# Mutating a minibinder against a CRISPR-associated endoribonuclease

The target is a CRISPR-associated endoribonuclease.

Target sequence: MRLRIDLICTSNPVIDMNSSYHLASLFYRALQRSNPHLSLELHSTPGFKFFTFSKLMVENREFVIEGDRMHLKNRNTHVFFSSPRNEIAAAVVSGLLEKPEISIGGAEFVLSGIKVMREKEIGEREKFVTLSPVSVTTVVEEGGKKKIWDLFPDEPRFYENVRKNLVRKFRSLHGRDPEDEELEIRVLNAKPKMIRIKDTYHRATEMVFEASGSRELLEMGYKAGFGERNSMGFGMVKAL

Starting binder: MTEKQKKEVAILEYMIAKNERLEAEETDPGSEDSPEMIIDSSGKVFTNYKDYLKYLRKKKAEVES

Predicted structure:
């Protein structure tokens, strides 16, 4: 299920730049409020949360960044949300409707509506654009210690790890292997992004890309997000 | 109007303007730009922008009266 969540800023229109963290907290609290059993399942079980979301989007891109703050020049904003588990999206909808007064990054908002969007029928060849940056990592050993490194589209392992991640998501959700595990990604445009989550920074990639191969893997990426940390606002895409 | 009513009207004006733009951007009823469902903050459900905008305009007029 794919959602457009409409928000209107009702306070002084200044938001701290940690918006992905605040949005993740918003969705998590909405889920917990409306479906405590599902919330407990997602917390107590290691693994994929099976949702992703976009950046906070300002109508007509009417905002200015000054230091670590975003100044809204348009009070109309929105966030896209996606999950392959309809019960997760439904719980988020119900939780947001129960408490339509919303705080994000020191600013106050009111929920002005939620739209259930039509999804594209995903084939074996699609063109995507990120609505939130794709996070891909690897573990490396340095001086006998394991470290997490961010991967980028100029590294072959970036593509291997995206494919492997989608296979693991598919197995976790469906309890079986995909029929076809092939995936080819051709990046058409890429821009590195540094995303703050609370007190930690993650390097990720905004990109336009073509994906071809397994329909089941492409659909998994479209619904759950590409790459890692999807439930922290990474890897949501729109089909072109 | 009271300050509360002025705030309600301002919110409804933002909602109407947004949904008018989204309706104008809609290419086909079955396209990805077309929502299957529009859920108002009251919980009321609509299946198209035309009916939703009619509702929002009526609600604004009621607050203004």

All structures and binding effects described here are computed, not measured.

## S41G and Y52R

Binder loop residue S41 grazes target L97 and L111 through G113, while helical Y52 hydrogen-bonds to the backbone of target S112. Is the S41G/Y52R variant predicted to gain or lose affinity?

It is predicted to lose a great deal. G41 remains peripheral, and R52 keeps the bond but sits near target K115. Charge repulsion or a looser loop could be responsible. The starting design remains the baseline.

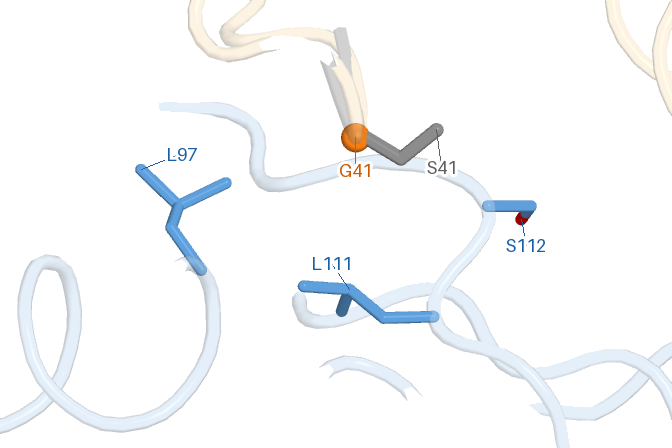
S41G, with the old residue gray, the new one orange, and target L97, L111 and S112 blue. Throughout, dashed lines are the polar contacts of just the one model drawn; the text follows the consensus of the predictions, so the two can differ.

## E36H and Y52Q

Binder E36 pairs its backbone with target V116 and rests against R118, while Y52 bonds to target S112. Are E36H and Y52Q together deleterious to modelled binding?

Yes, the prediction is worse. H36 adds a hydrogen bond to target R118, but Q52 finds no lasting contact. Glutamine may be too short, though neither mutation is tested alone.

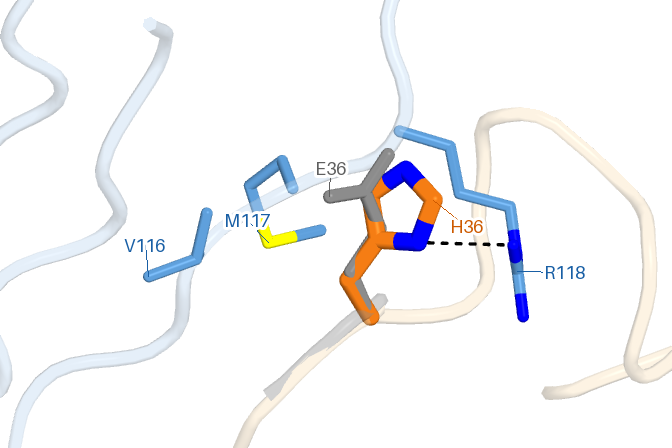
E36H beside target V116, M117 and R118.

## N19W and M37V

Binder N19 hydrogen-bonds to target K115 from the first helix, and strand residue M37 pairs with target V116. Is the N19W/M37V variant expected to be a weaker or stronger partner?

Much weaker, by prediction. V37 preserves the pairing and W19 lies against target G113 and K115, but binder Y14 loses target R75 and N76. The bulky tryptophan may displace the helix.

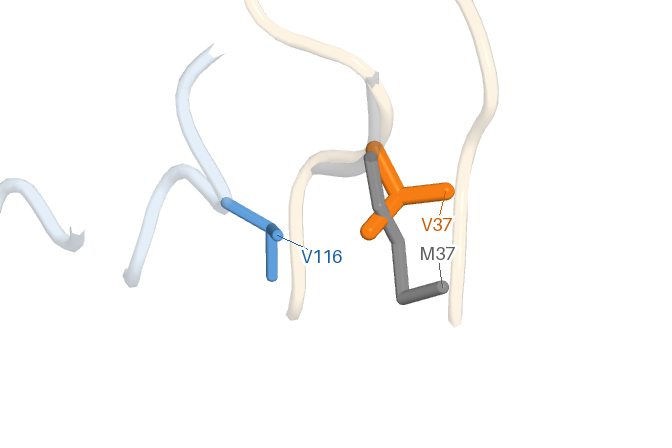
M37V beside target V116.

## M15L

In the binder's first helix, M15 leans on target S112. Is M15L predicted to raise or lower affinity?

Predicted affinity falls sharply. L15 still reaches target S112, yet contacts shift elsewhere, with binder Y14 leaving target I8. Branched leucine may fit less well than flexible methionine.

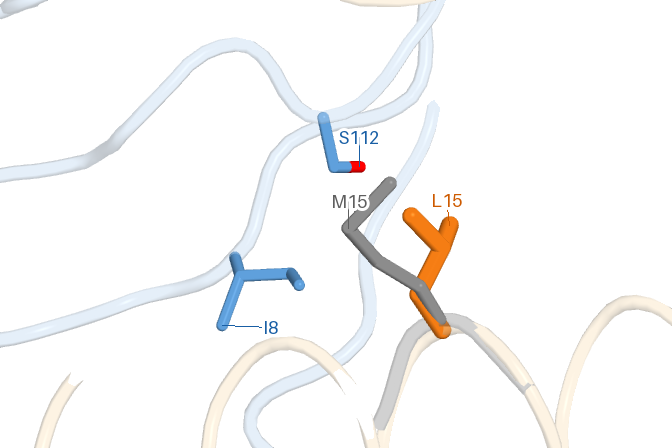
M15L with target I8 and S112.

## G30S and S31G

Binder G30 and S31, where a loop enters the first strand, only brush target R118. Do G30S and S31G harm computed binding?

No, they are predicted to help, and both enter the baseline. Neither gains contact, but binder S34 now bonds to target R118 backbone to backbone. Moving the glycine may let the strand align better.

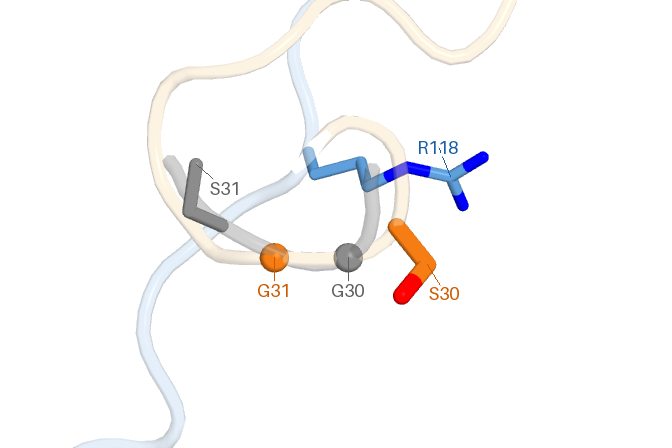
G30S and S31G near target R118.

## S41P

Binder S41 makes only glancing contact with target L97 and L111 through G113. As modelled, does S41P make a weaker or stronger partner?

Stronger, the prediction says, and it joins the baseline. P41 settles against target S112 and G113, although binder Y52 loses its hydrogen bond. Proline plausibly stiffens the loop while supplying a ring for packing.

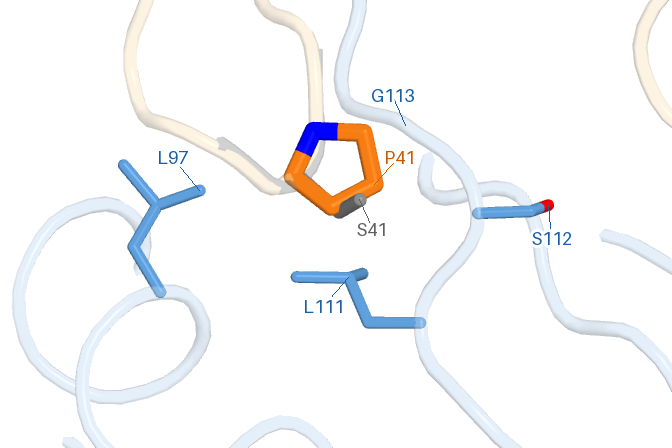
S41P with target L97, L111, S112 and G113.

## S30K

Binder loop residue S30 scarcely reaches target R118. Is the S30K variant expected to gain or lose affinity?

Neither, by prediction, so the baseline stands. K30 is equally detached, which probably explains the tolerance.

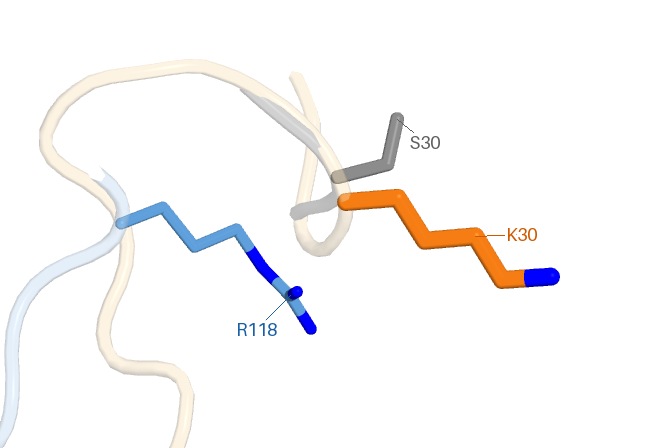
S30K near target R118.

## Y49K

From the binder's second helix, Y49 lies against target K115. Is Y49K deleterious to computed binding?

Yes, severely so in the prediction. K49 holds no stable contact, and binder E32 loses target K120. An aromatic ring can cradle a lysine's hydrocarbon stem, whereas another lysine probably repels it.

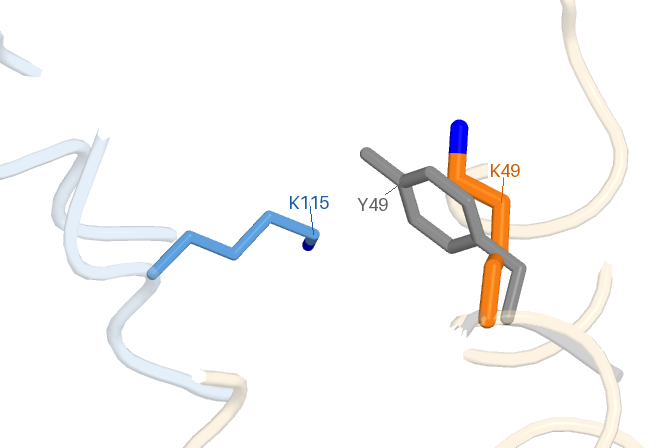
Y49K beside target K115.

## E36F

Binder E36 pairs with target V116 and presses against both V116 and R118. Is the E36F variant predicted to be a weaker or stronger partner?

Neither, as modelled, and it is not kept. F36 makes the same contacts, suggesting that the backbone matters more here than the side chain.

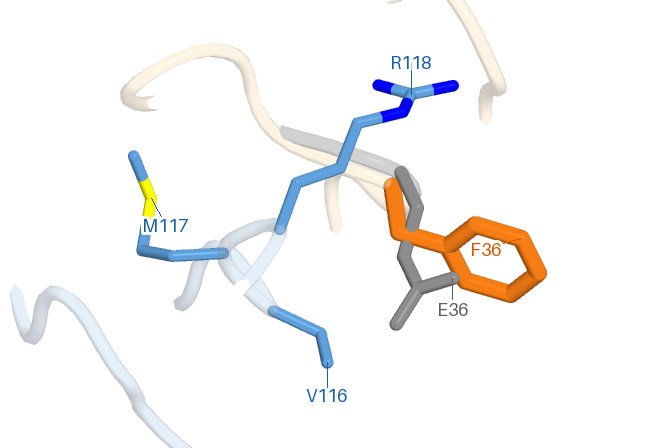
E36F with target V116, M117 and R118.

## K18S and E32P

Binder K18 forms a salt bridge with target D6, touches N76 and bonds to the T77 backbone, but lies near positively charged target R4. Binder E32 rests on target K120. Are K18S and E32P expected to raise or lower affinity?

They are predicted to raise it, and the baseline takes both. S18 trades the lysine's contacts for a hydrogen bond to target E59, while P32 stays on target K120. Relieved repulsion or a more rigid strand could explain the gain; the trial cannot separate them.

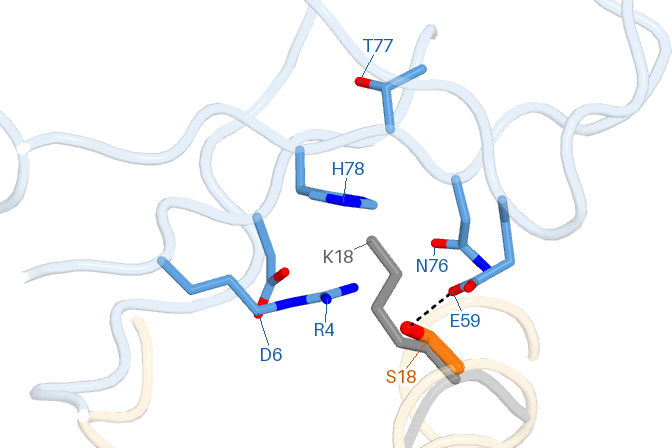
K18S among target R4, D6, E59 and N76.

## I11S and S30K

Helical binder residue I11 now sits against target I8, while S30 skims target R118. Are I11S and S30K deleterious to modelled binding?

No, they are predicted to be neutral, and neither is kept. S11 nearly loses target I8, and K30 brings like charge toward target R118. These contacts do not explain the tolerance.

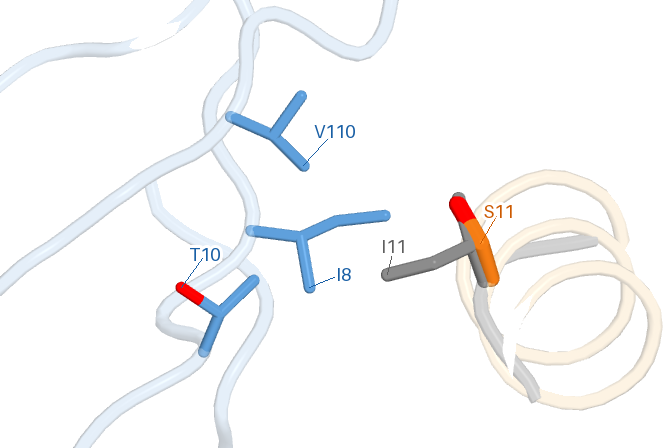
I11S with target I8, T10 and V110.

## L22W and G31S

Binder L22, on the first helix, meets target R4 and K115, and G31 grazes target R118. Is the L22W/G31S variant expected to be a weaker or stronger partner?

Predicted binding is about level, so the baseline stays. W22 lies against target R4 and H78, S31 remains marginal, and binder Y49 swaps target K115 for a hydrogen bond to R4. Gains and losses may cancel.

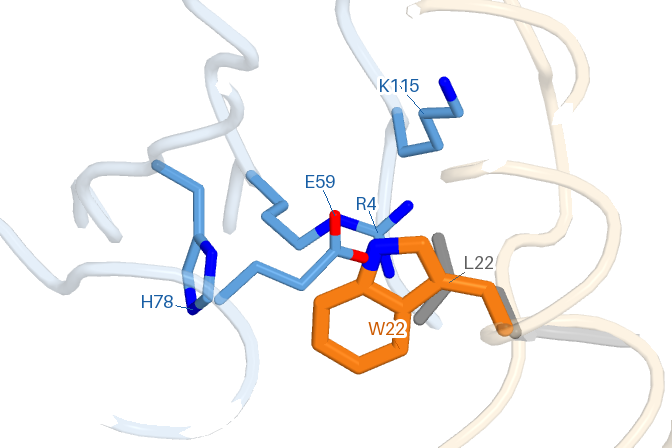
L22W among target R4, E59, H78 and K115.

## P32H and Y49F

Binder P32 touches target K120, and binder Y49 touches target K115. Is the P32H/Y49F variant predicted to gain or lose affinity?

Affinity is expected to hold, and the baseline is unchanged. Both replacements keep those contacts, suggesting that neither the proline ring nor the tyrosine hydroxyl is essential.

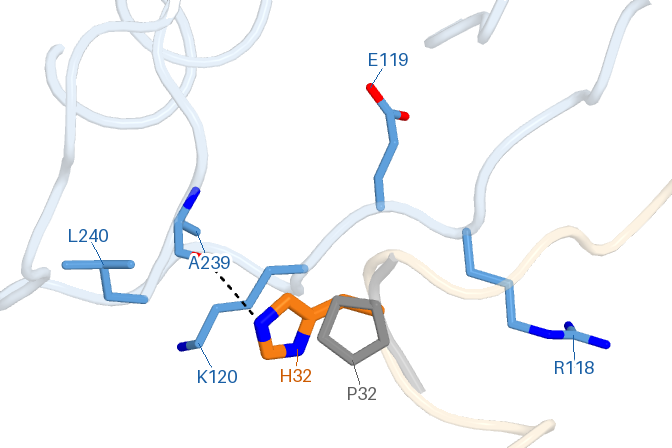
P32H near target R118, E119 and K120.

## L22R and D40S

Binder L22 contacts target R4 and K115, while strand residue D40 hardly meets target L97. Do L22R and D40S harm predicted binding?

No, the computed effect is neutral, and neither is retained. R22 forms a salt bridge with target E59, perhaps offset by repulsion from target R4. S40 stays on the fringe.

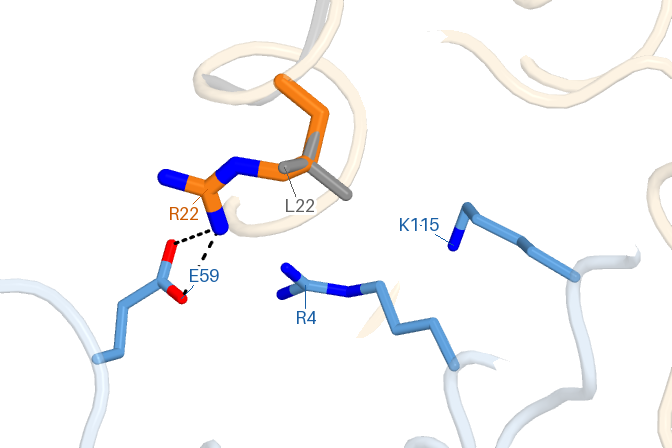
L22R with target R4, E59 and K115.

## P35D and I39M

Binder P35, between the strands, rests on target K115 and M117. Binder I39 nestles against target L97 and I114, pairing with the latter's backbone. As modelled, is the P35D/I39M variant a weaker or stronger partner?

Far weaker, by prediction. No reliable bound arrangement emerges, so the new contacts are unknown. Losing proline's rigidity or isoleucine's strand-favoring shape could undermine the pairing.

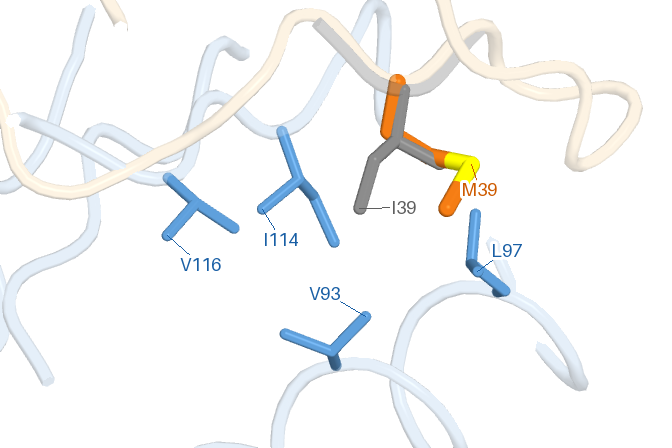
I39M laid onto the baseline's pose, with target V93, L97, I114 and V116.

## Y49F

Binder Y49 leans on target K115. Is Y49F alone predicted to raise or lower affinity?

Computed affinity is about the same, and tyrosine stays. F49 keeps the contact. Set beside Y49K, this suggests that the ring matters and the hydroxyl is dispensable.

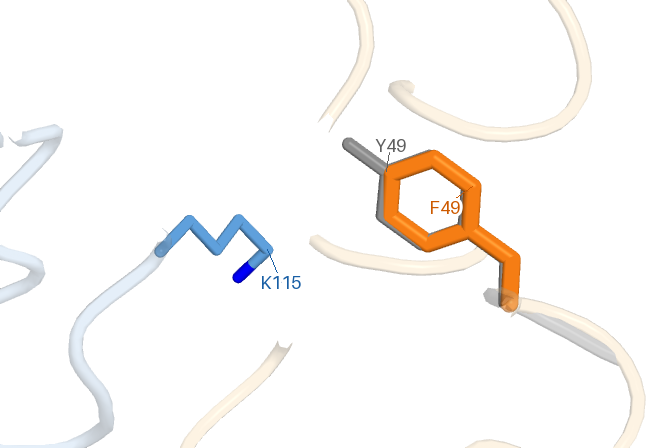
Y49F beside target K115.

## G30S, S31G, S41P, K18S and E32P together

The best design carries these mutations and is predicted to bind far better than the start.

Final binder: MTEKQKKEVAILEYMIASNERLEAEETDPSGPDSPEMIIDPSGKVFTNYKDYLKYLRKKKAEVES

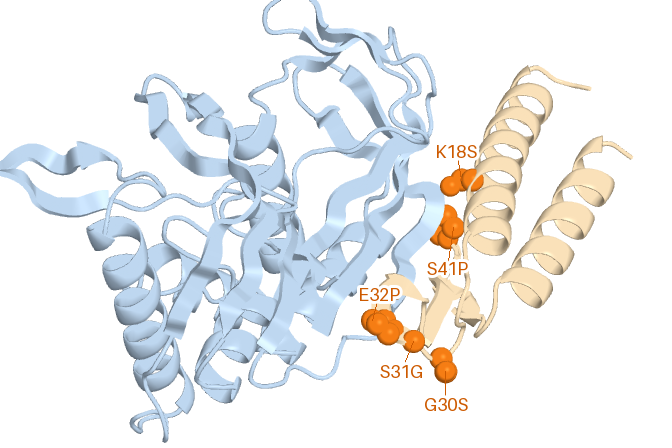
The final complex, with the target pale blue, the binder pale orange and the mutated side chains as orange spheres.

What does this target want from a binder?

The predictions favor backbone pairing with target I114, V116 and R118, supplied by binder D33, S34, E36, M37 and I39. Around that stretch they favor S30 with G31, and proline at 41 against target S112 and G113.

On the binder's helices, they favor an aromatic ring at 49 against target K115, and methionine over leucine at 15. Small, polar S18 beside target E59 is favored in combination with P32. Binder Y14 stays against target I8, R75 and N76, contacts that several poor variants disturb.

Binder positions 11, 22, 30, 32, 36 and 40 tolerate the replacements tried in at least one variant. The predictions argue against lysine at 49 and leucine at 15, and against the pairs S41G/Y52R, E36H/Y52Q, N19W/M37V and P35D/I39M, within which the blame remains unresolved.